The target was the (S)-ureidoglycine aminohydrolase cupin domain-containing protein from Pseudomonadota.

Target sequence: MKDQATAPAFVLFGQPEVEKVTKPTTERLVSGEAKEGVWLYCDDAQTGSKFGQWDCTEGRFRVTMEGYTEFCHILEGEAEITVLASGETRTVKAGDSFVMQAGLEMEWHVPRYIRKSFVVSSLV

Starting binder sequence: QSLLDELEGMTVEEMLAFYMINELIGALKRAIRKAKKKGDKKEERKLKKILKKVEEEKERRAKQ

All structures and outcomes reported here are computed predictions, plausible but not verified by measurement.

## Design 1: K38A

Predicted engagement of the target by the K38A variant remained essentially unchanged. The substitution removed a long, positively charged side chain from helix 3 of the binder. Neither version could be placed reliably on the target, so there were no contacts to compare. The starting sequence remained the working design.

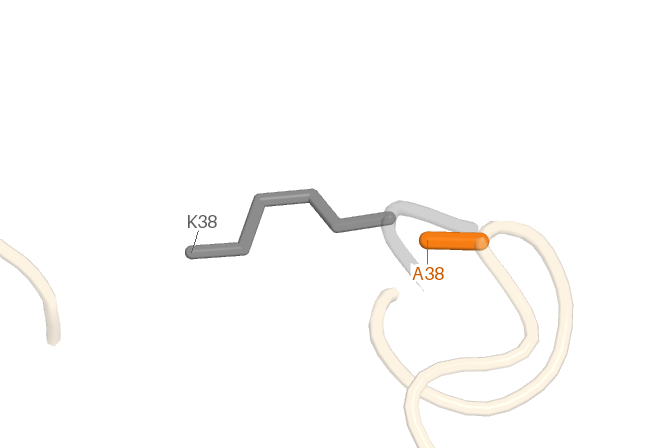
Close-up of K38A, with the old side chain in gray and the new one in orange; target residues, blue when shown, are too distant to appear. Dashes in these pictures mark polar contacts in a single prediction; the text follows the consensus of the predictions, so the two can differ.

## Design 2: M20L

M20L was predicted to weaken binding. It replaced a flexible methionine in a binder loop with a branched residue of similar size and hydrophobicity. Side-chain shape may have mattered, but the binding mode was uncertain both before and after the change. Methionine was retained.

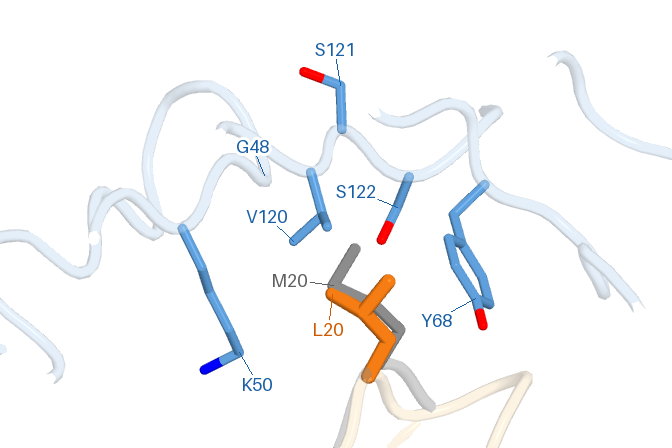
M20L with target residues G48, K50, Y68, V120, S121 and S122.

## Design 3: K53E

With K53E, the modelled complex seemed about as tightly bound as before. This charge reversal in helix 4 left the binder without a well-defined position on the target, and it was not carried forward.

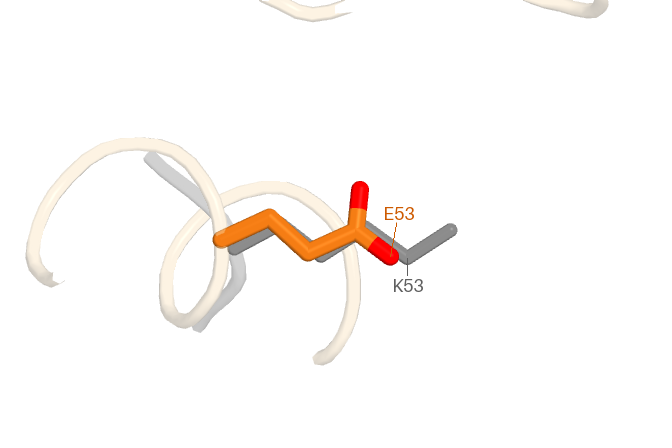
K53E, with no target residue near enough to be drawn.

## Design 4: M20P

Introducing M20P into the binder decreased its predicted affinity for the target. Proline restricts the backbone and lacks an amide hydrogen, but leucine had also fared worse at this loop position, which suggested that methionine's reach or flexibility was useful. No dependable contacts were available to test that inference, and M20 was kept.

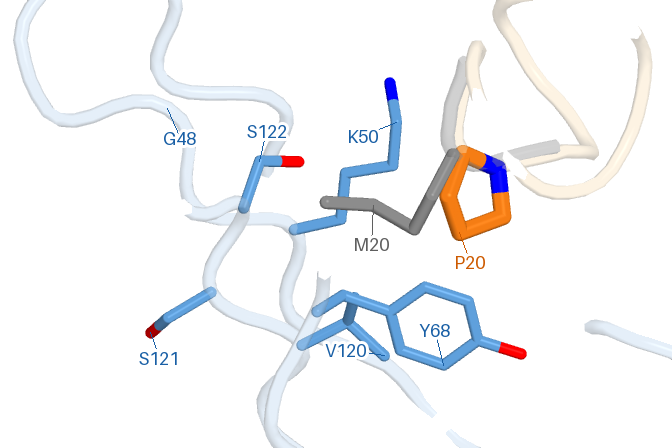
M20P with target residues G48, K50, Y68, V120, S121 and S122.

## Design 5: A17W

With A17W in place, recognition of the target was expected to deteriorate. The substitution exchanged a methyl group in helix 2 for a bulky indole ring. Crowding was a possible cause, although the placement of both binders was too uncertain to show it. The variant was set aside.

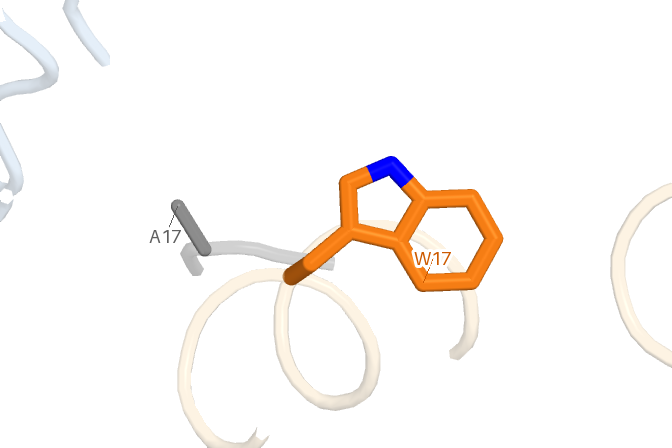
A17W, with the old binder laid onto the new pose and no target residue close enough to be drawn.

## Design 6: A17L

With A17L, the binder ranked below the working design in predicted binding, and its orientation on the target was again unresolved. Since both an aliphatic and an aromatic replacement had done worse than alanine, position 17 may have had little room for a larger side chain. Alanine stayed.

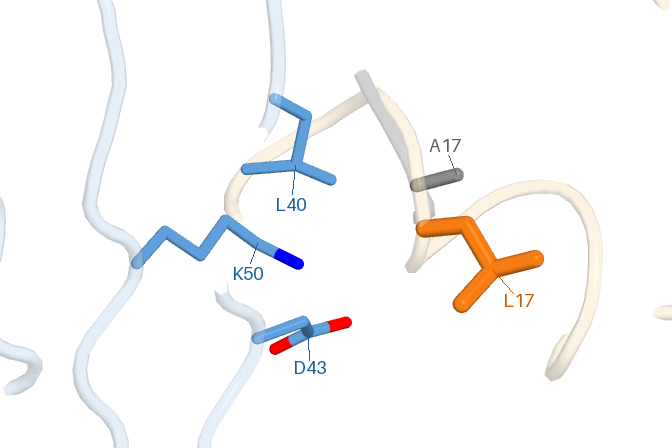
A17L with target residues L40, D43 and K50.

## Design 7: A27K

Predicted engagement of the target by the A27K variant intensified greatly. With alanine at this helix 3 position, the binder had lacked a reliable binding mode. With lysine it adopted a defined one, in which binder K27 formed a salt bridge with target E27.

Lysine carries a positive charge at the end of a long, flexible chain and can pair with a carboxylate, which alanine cannot do. That pairing probably helped fix the orientation of the whole binder. The A27K variant became the working design.

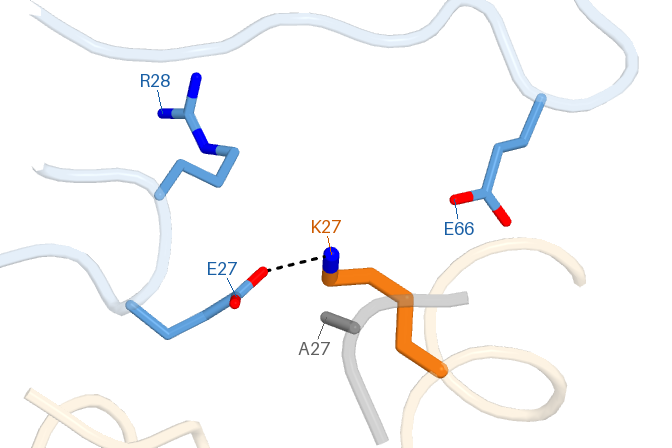
A27K with target residues E27, R28 and E66.

## Design 8: L16Q

L16Q weakened the computed binding. Binder L16, in helix 2, made a hydrogen bond from its backbone to target K50, and glutamine preserved this bond. Elsewhere, however, binder E6 no longer rested against target T26. Replacing a hydrophobic residue with a polar one may have disturbed the binder's own packing and shifted helix 1, though the contacts at position 16 did not explain the result. Leucine was retained.

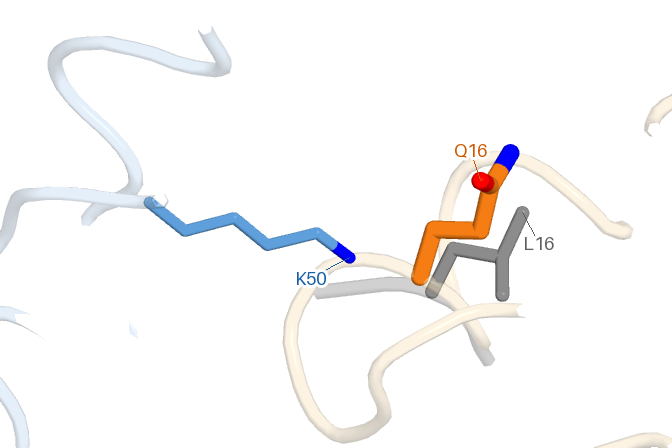
L16Q with target residue K50.

## Design 9: E6Q

With E6Q, the modelled complex seemed far more loosely bound. Binder E6, in helix 1, had lain against target K23, T25 and T26, forming a salt bridge with K23 and a hydrogen bond to the backbone of target E27. With glutamine, the binder could no longer be positioned with confidence.

Glutamine has nearly the shape of glutamate but no charge, so the salt bridge was probably the decisive loss. Its value appeared to outweigh any repulsion between binder E6 and the nearby, equally negative target E27. Glutamate was kept.

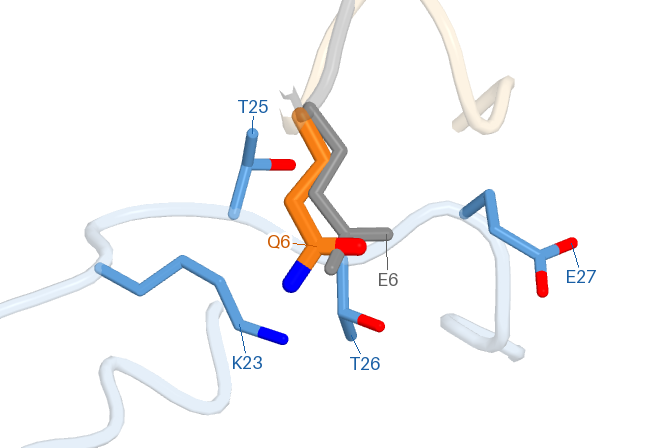
The E6Q variant laid onto the earlier design's pose, with target residues K23, T25, T26 and E27.

## Design 10: G26N

Introducing G26N into the binder increased its predicted affinity for the target. Neither glycine nor asparagine touched the target consistently, so direct contacts did not account for the gain. Glycine's flexibility tends to destabilize helices, and replacing it may have steadied helix 3 immediately beside binder K27. The working design now carried G26N and A27K.

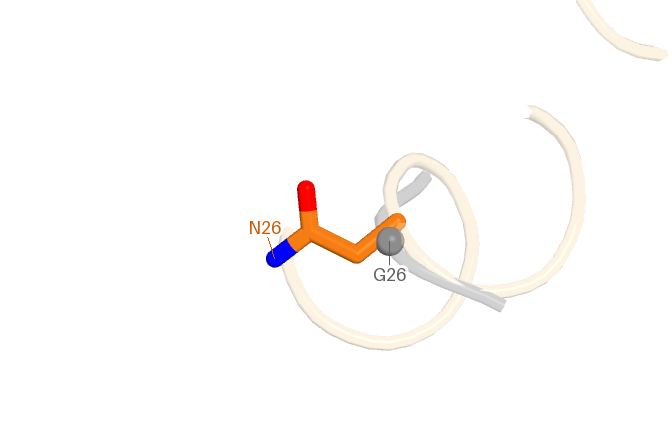
G26N, with no target residue within drawing distance.

## Design 11: E14Q

With E14Q in place, recognition of the target was expected to continue largely unaltered. Binder E14, in helix 2, sat against target V21, and glutamine did the same. Contact with a nonpolar valine needs no charge, which plausibly explained why an exchange so costly at position 6 was tolerated here. The substitution was not adopted.

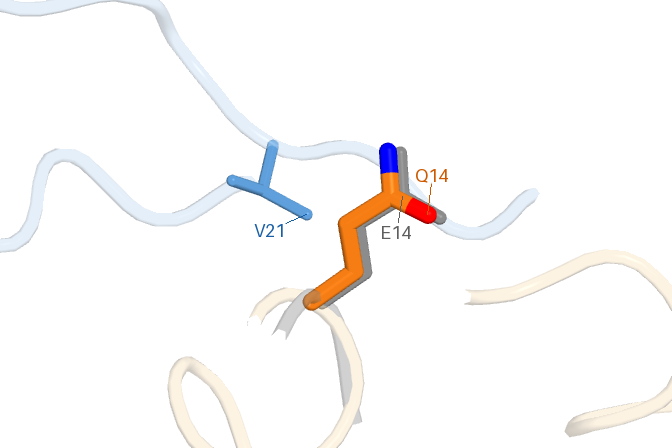
E14Q with target residue V21.

## Design 12: L3A

With L3A, the binder fell below the working design in predicted binding. Binder L3, in helix 1, had packed against target E27, whereas the shorter alanine only grazed it. The hydrogen bond from binder E6 to the backbone of target E27 also disappeared. Leucine's bulk therefore seemed both to supply contact and to support a neighboring polar interaction, and L3 was retained.

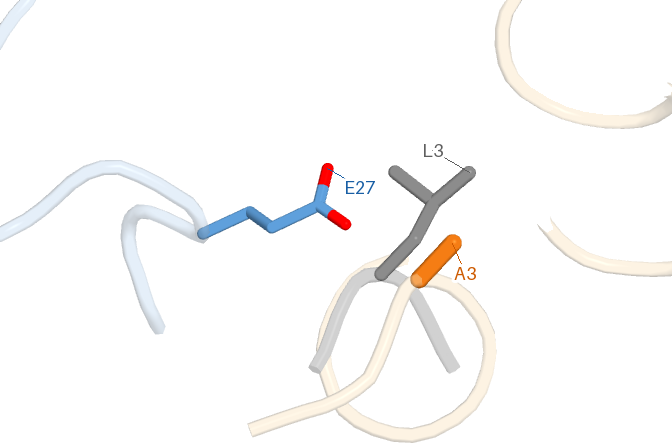
L3A with target residue E27.

## Design 13: Q1N

Predicted engagement of the target by the Q1N variant persisted at about the same level. The binder's N-terminal glutamine had only brushed target T25, T26 and E27. Asparagine formed a hydrogen bond with T25, and binder Q64 gained one to the backbone of target A5. Hydrogen bonds at chain ends often compete with water and cost mobility, which may be why these brought no clear benefit. The working design was unchanged.

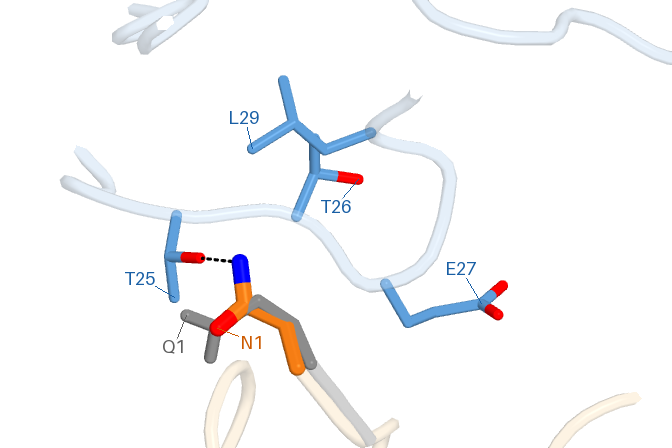
Q1N with target residues T25, T26, E27 and L29.

## Design 14: F18I

F18I was predicted to weaken binding severely. Binder F18, in helix 2, had covered a patch of target strands comprising V21, T22, K23, E36, G37 and V38. Isoleucine reached only V21, K23 and V38.

The effects extended to helix 1, where binder L3 lost its packing against target E27, and binder E6 lost both its packing and its salt bridge with target K23. Binder E14 also came near the like-charged target E19. New contacts of binder Q1 with target T26 and binder E6 with target P24 did not compensate. The broad, flat ring apparently seated the binder in a way that a smaller, branched side chain could not. Phenylalanine was kept.

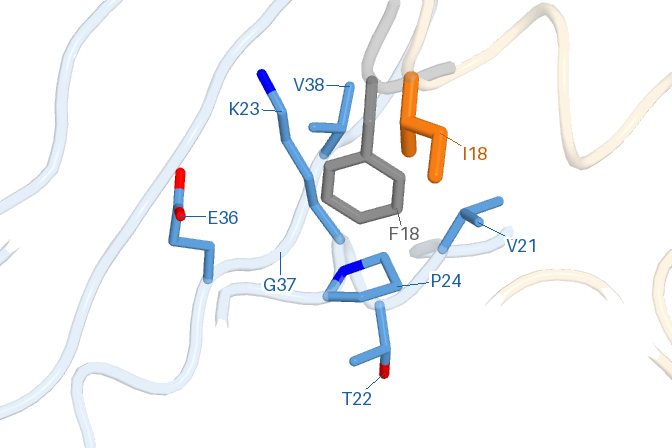
F18I with target residues V21, T22, K23, P24, E36, G37 and V38.

## Design 15: Q64W

With Q64W, the modelled complex seemed roughly as tightly bound as that of the working design. The binder's C-terminal glutamine made only glancing contact with target Q4, and tryptophan merely skimmed Q4 and A5. The large ring apparently found nowhere to bury itself, and it was not carried forward.

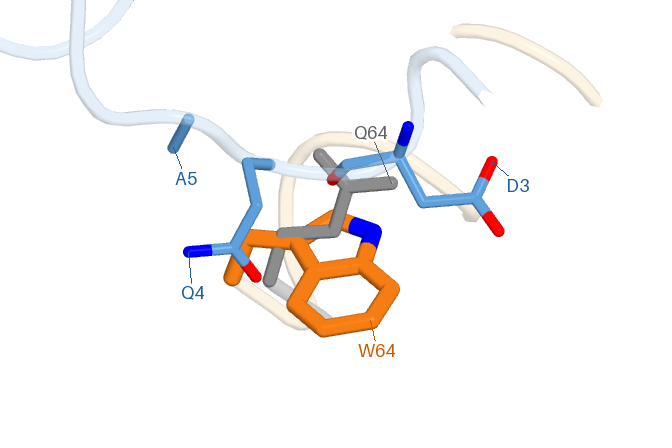
Q64W with target residues D3, Q4 and A5.

## Design 16: F18Q

Introducing F18Q into the binder sharply decreased its predicted affinity for the target. Where phenylalanine had spanned target V21 to K23 and E36 to V38, the polar, flexible glutamine left no trustworthy binding mode at all. Together with F18I, this suggested that the site needed a side chain that was both nonpolar and broad. F18 again stayed.

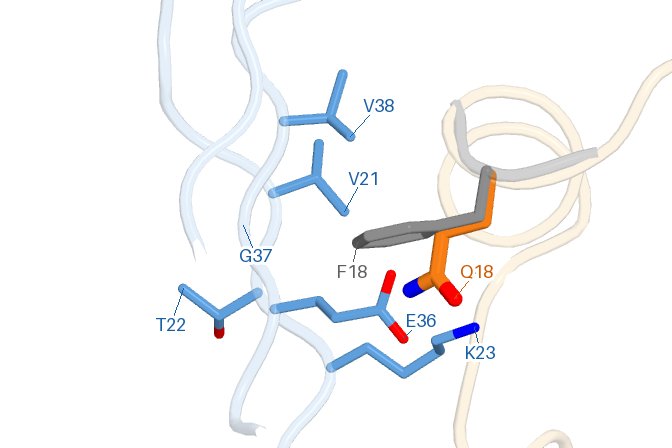
The F18Q variant laid onto the earlier design's pose, with target residues V21, T22, K23, E36, G37 and V38.

## Design 17: Q1P

With Q1P in place, recognition of the target was expected to improve. In place of glutamine's marginal contact with target T25, T26 and E27, proline nestled against T26 and L29 in the target loop. Its compact, nonpolar ring suits the methyl groups of threonine and leucine, and this packing was probably worth more than the hydrogen bond that asparagine had offered. Q1P was added to the working design.

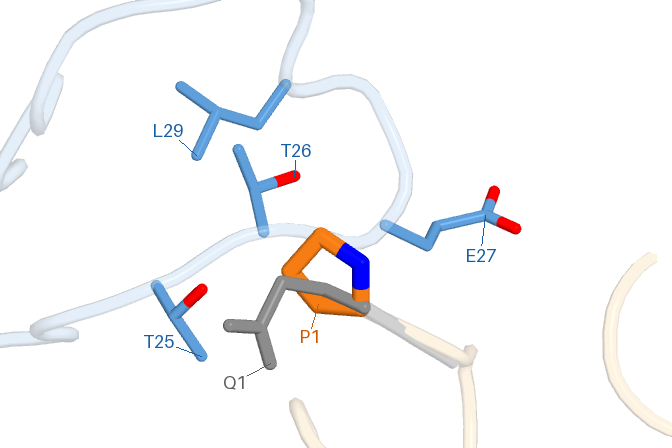
Q1P with target residues T25, T26, E27 and L29.

## The best design and the target's preferences

The best design overall carried Q1P, G26N and A27K. It ranked far above the starting sequence, and its interface was predicted with confidence.

Final binder sequence: PSLLDELEGMTVEEMLAFYMINELINKLKRAIRKAKKKGDKKEERKLKKILKKVEEEKERRAKQ

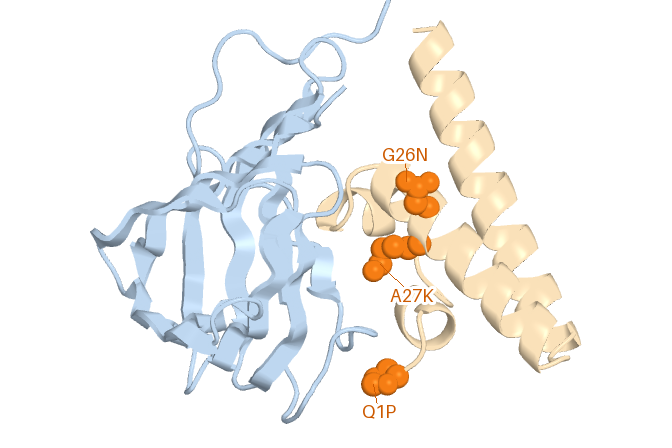
The whole final complex, with the target in pale blue, the binder in pale orange and the side chains that differ from the start as orange spheres.

The predictions favored, above all, an aromatic anchor combined with complementary charges. Binder position 18 did best with phenylalanine across the target strands at V21 to K23 and E36 to V38. Position 6 called for a negative charge to pair with target K23, and position 27 for a long, positive side chain to pair with target E27.

Smaller effects favored proline at binder position 1 against target T26 and L29, and leucine at position 3 against target E27. Leucine at 16 and asparagine at 26 were also preferred, perhaps for the binder's own structure. Alanine at 17 and methionine at 20 outperformed their replacements, although those comparisons preceded a defined binding mode. In the final complex, binder A17 fitted against target V21 and V38, and binder M20 lay among target K50, Y68, V120 and S122.

Other polar contacts appeared in the final model but were not tested by substitution. Binder R30 and R61 formed salt bridges with target E66 and D43, respectively. Binder E23 hydrogen-bonded to target Y68, and the backbone of binder Y19 to target K50.

Within the binder, the predictions argued against neutralizing E6, trading the F18 ring for a smaller or polar side chain, shortening L3, making L16 polar, enlarging A17, or placing leucine or proline at position 20. They gave no clear reward for extra hydrogen bonds at the chain ends or added bulk at the C-terminus.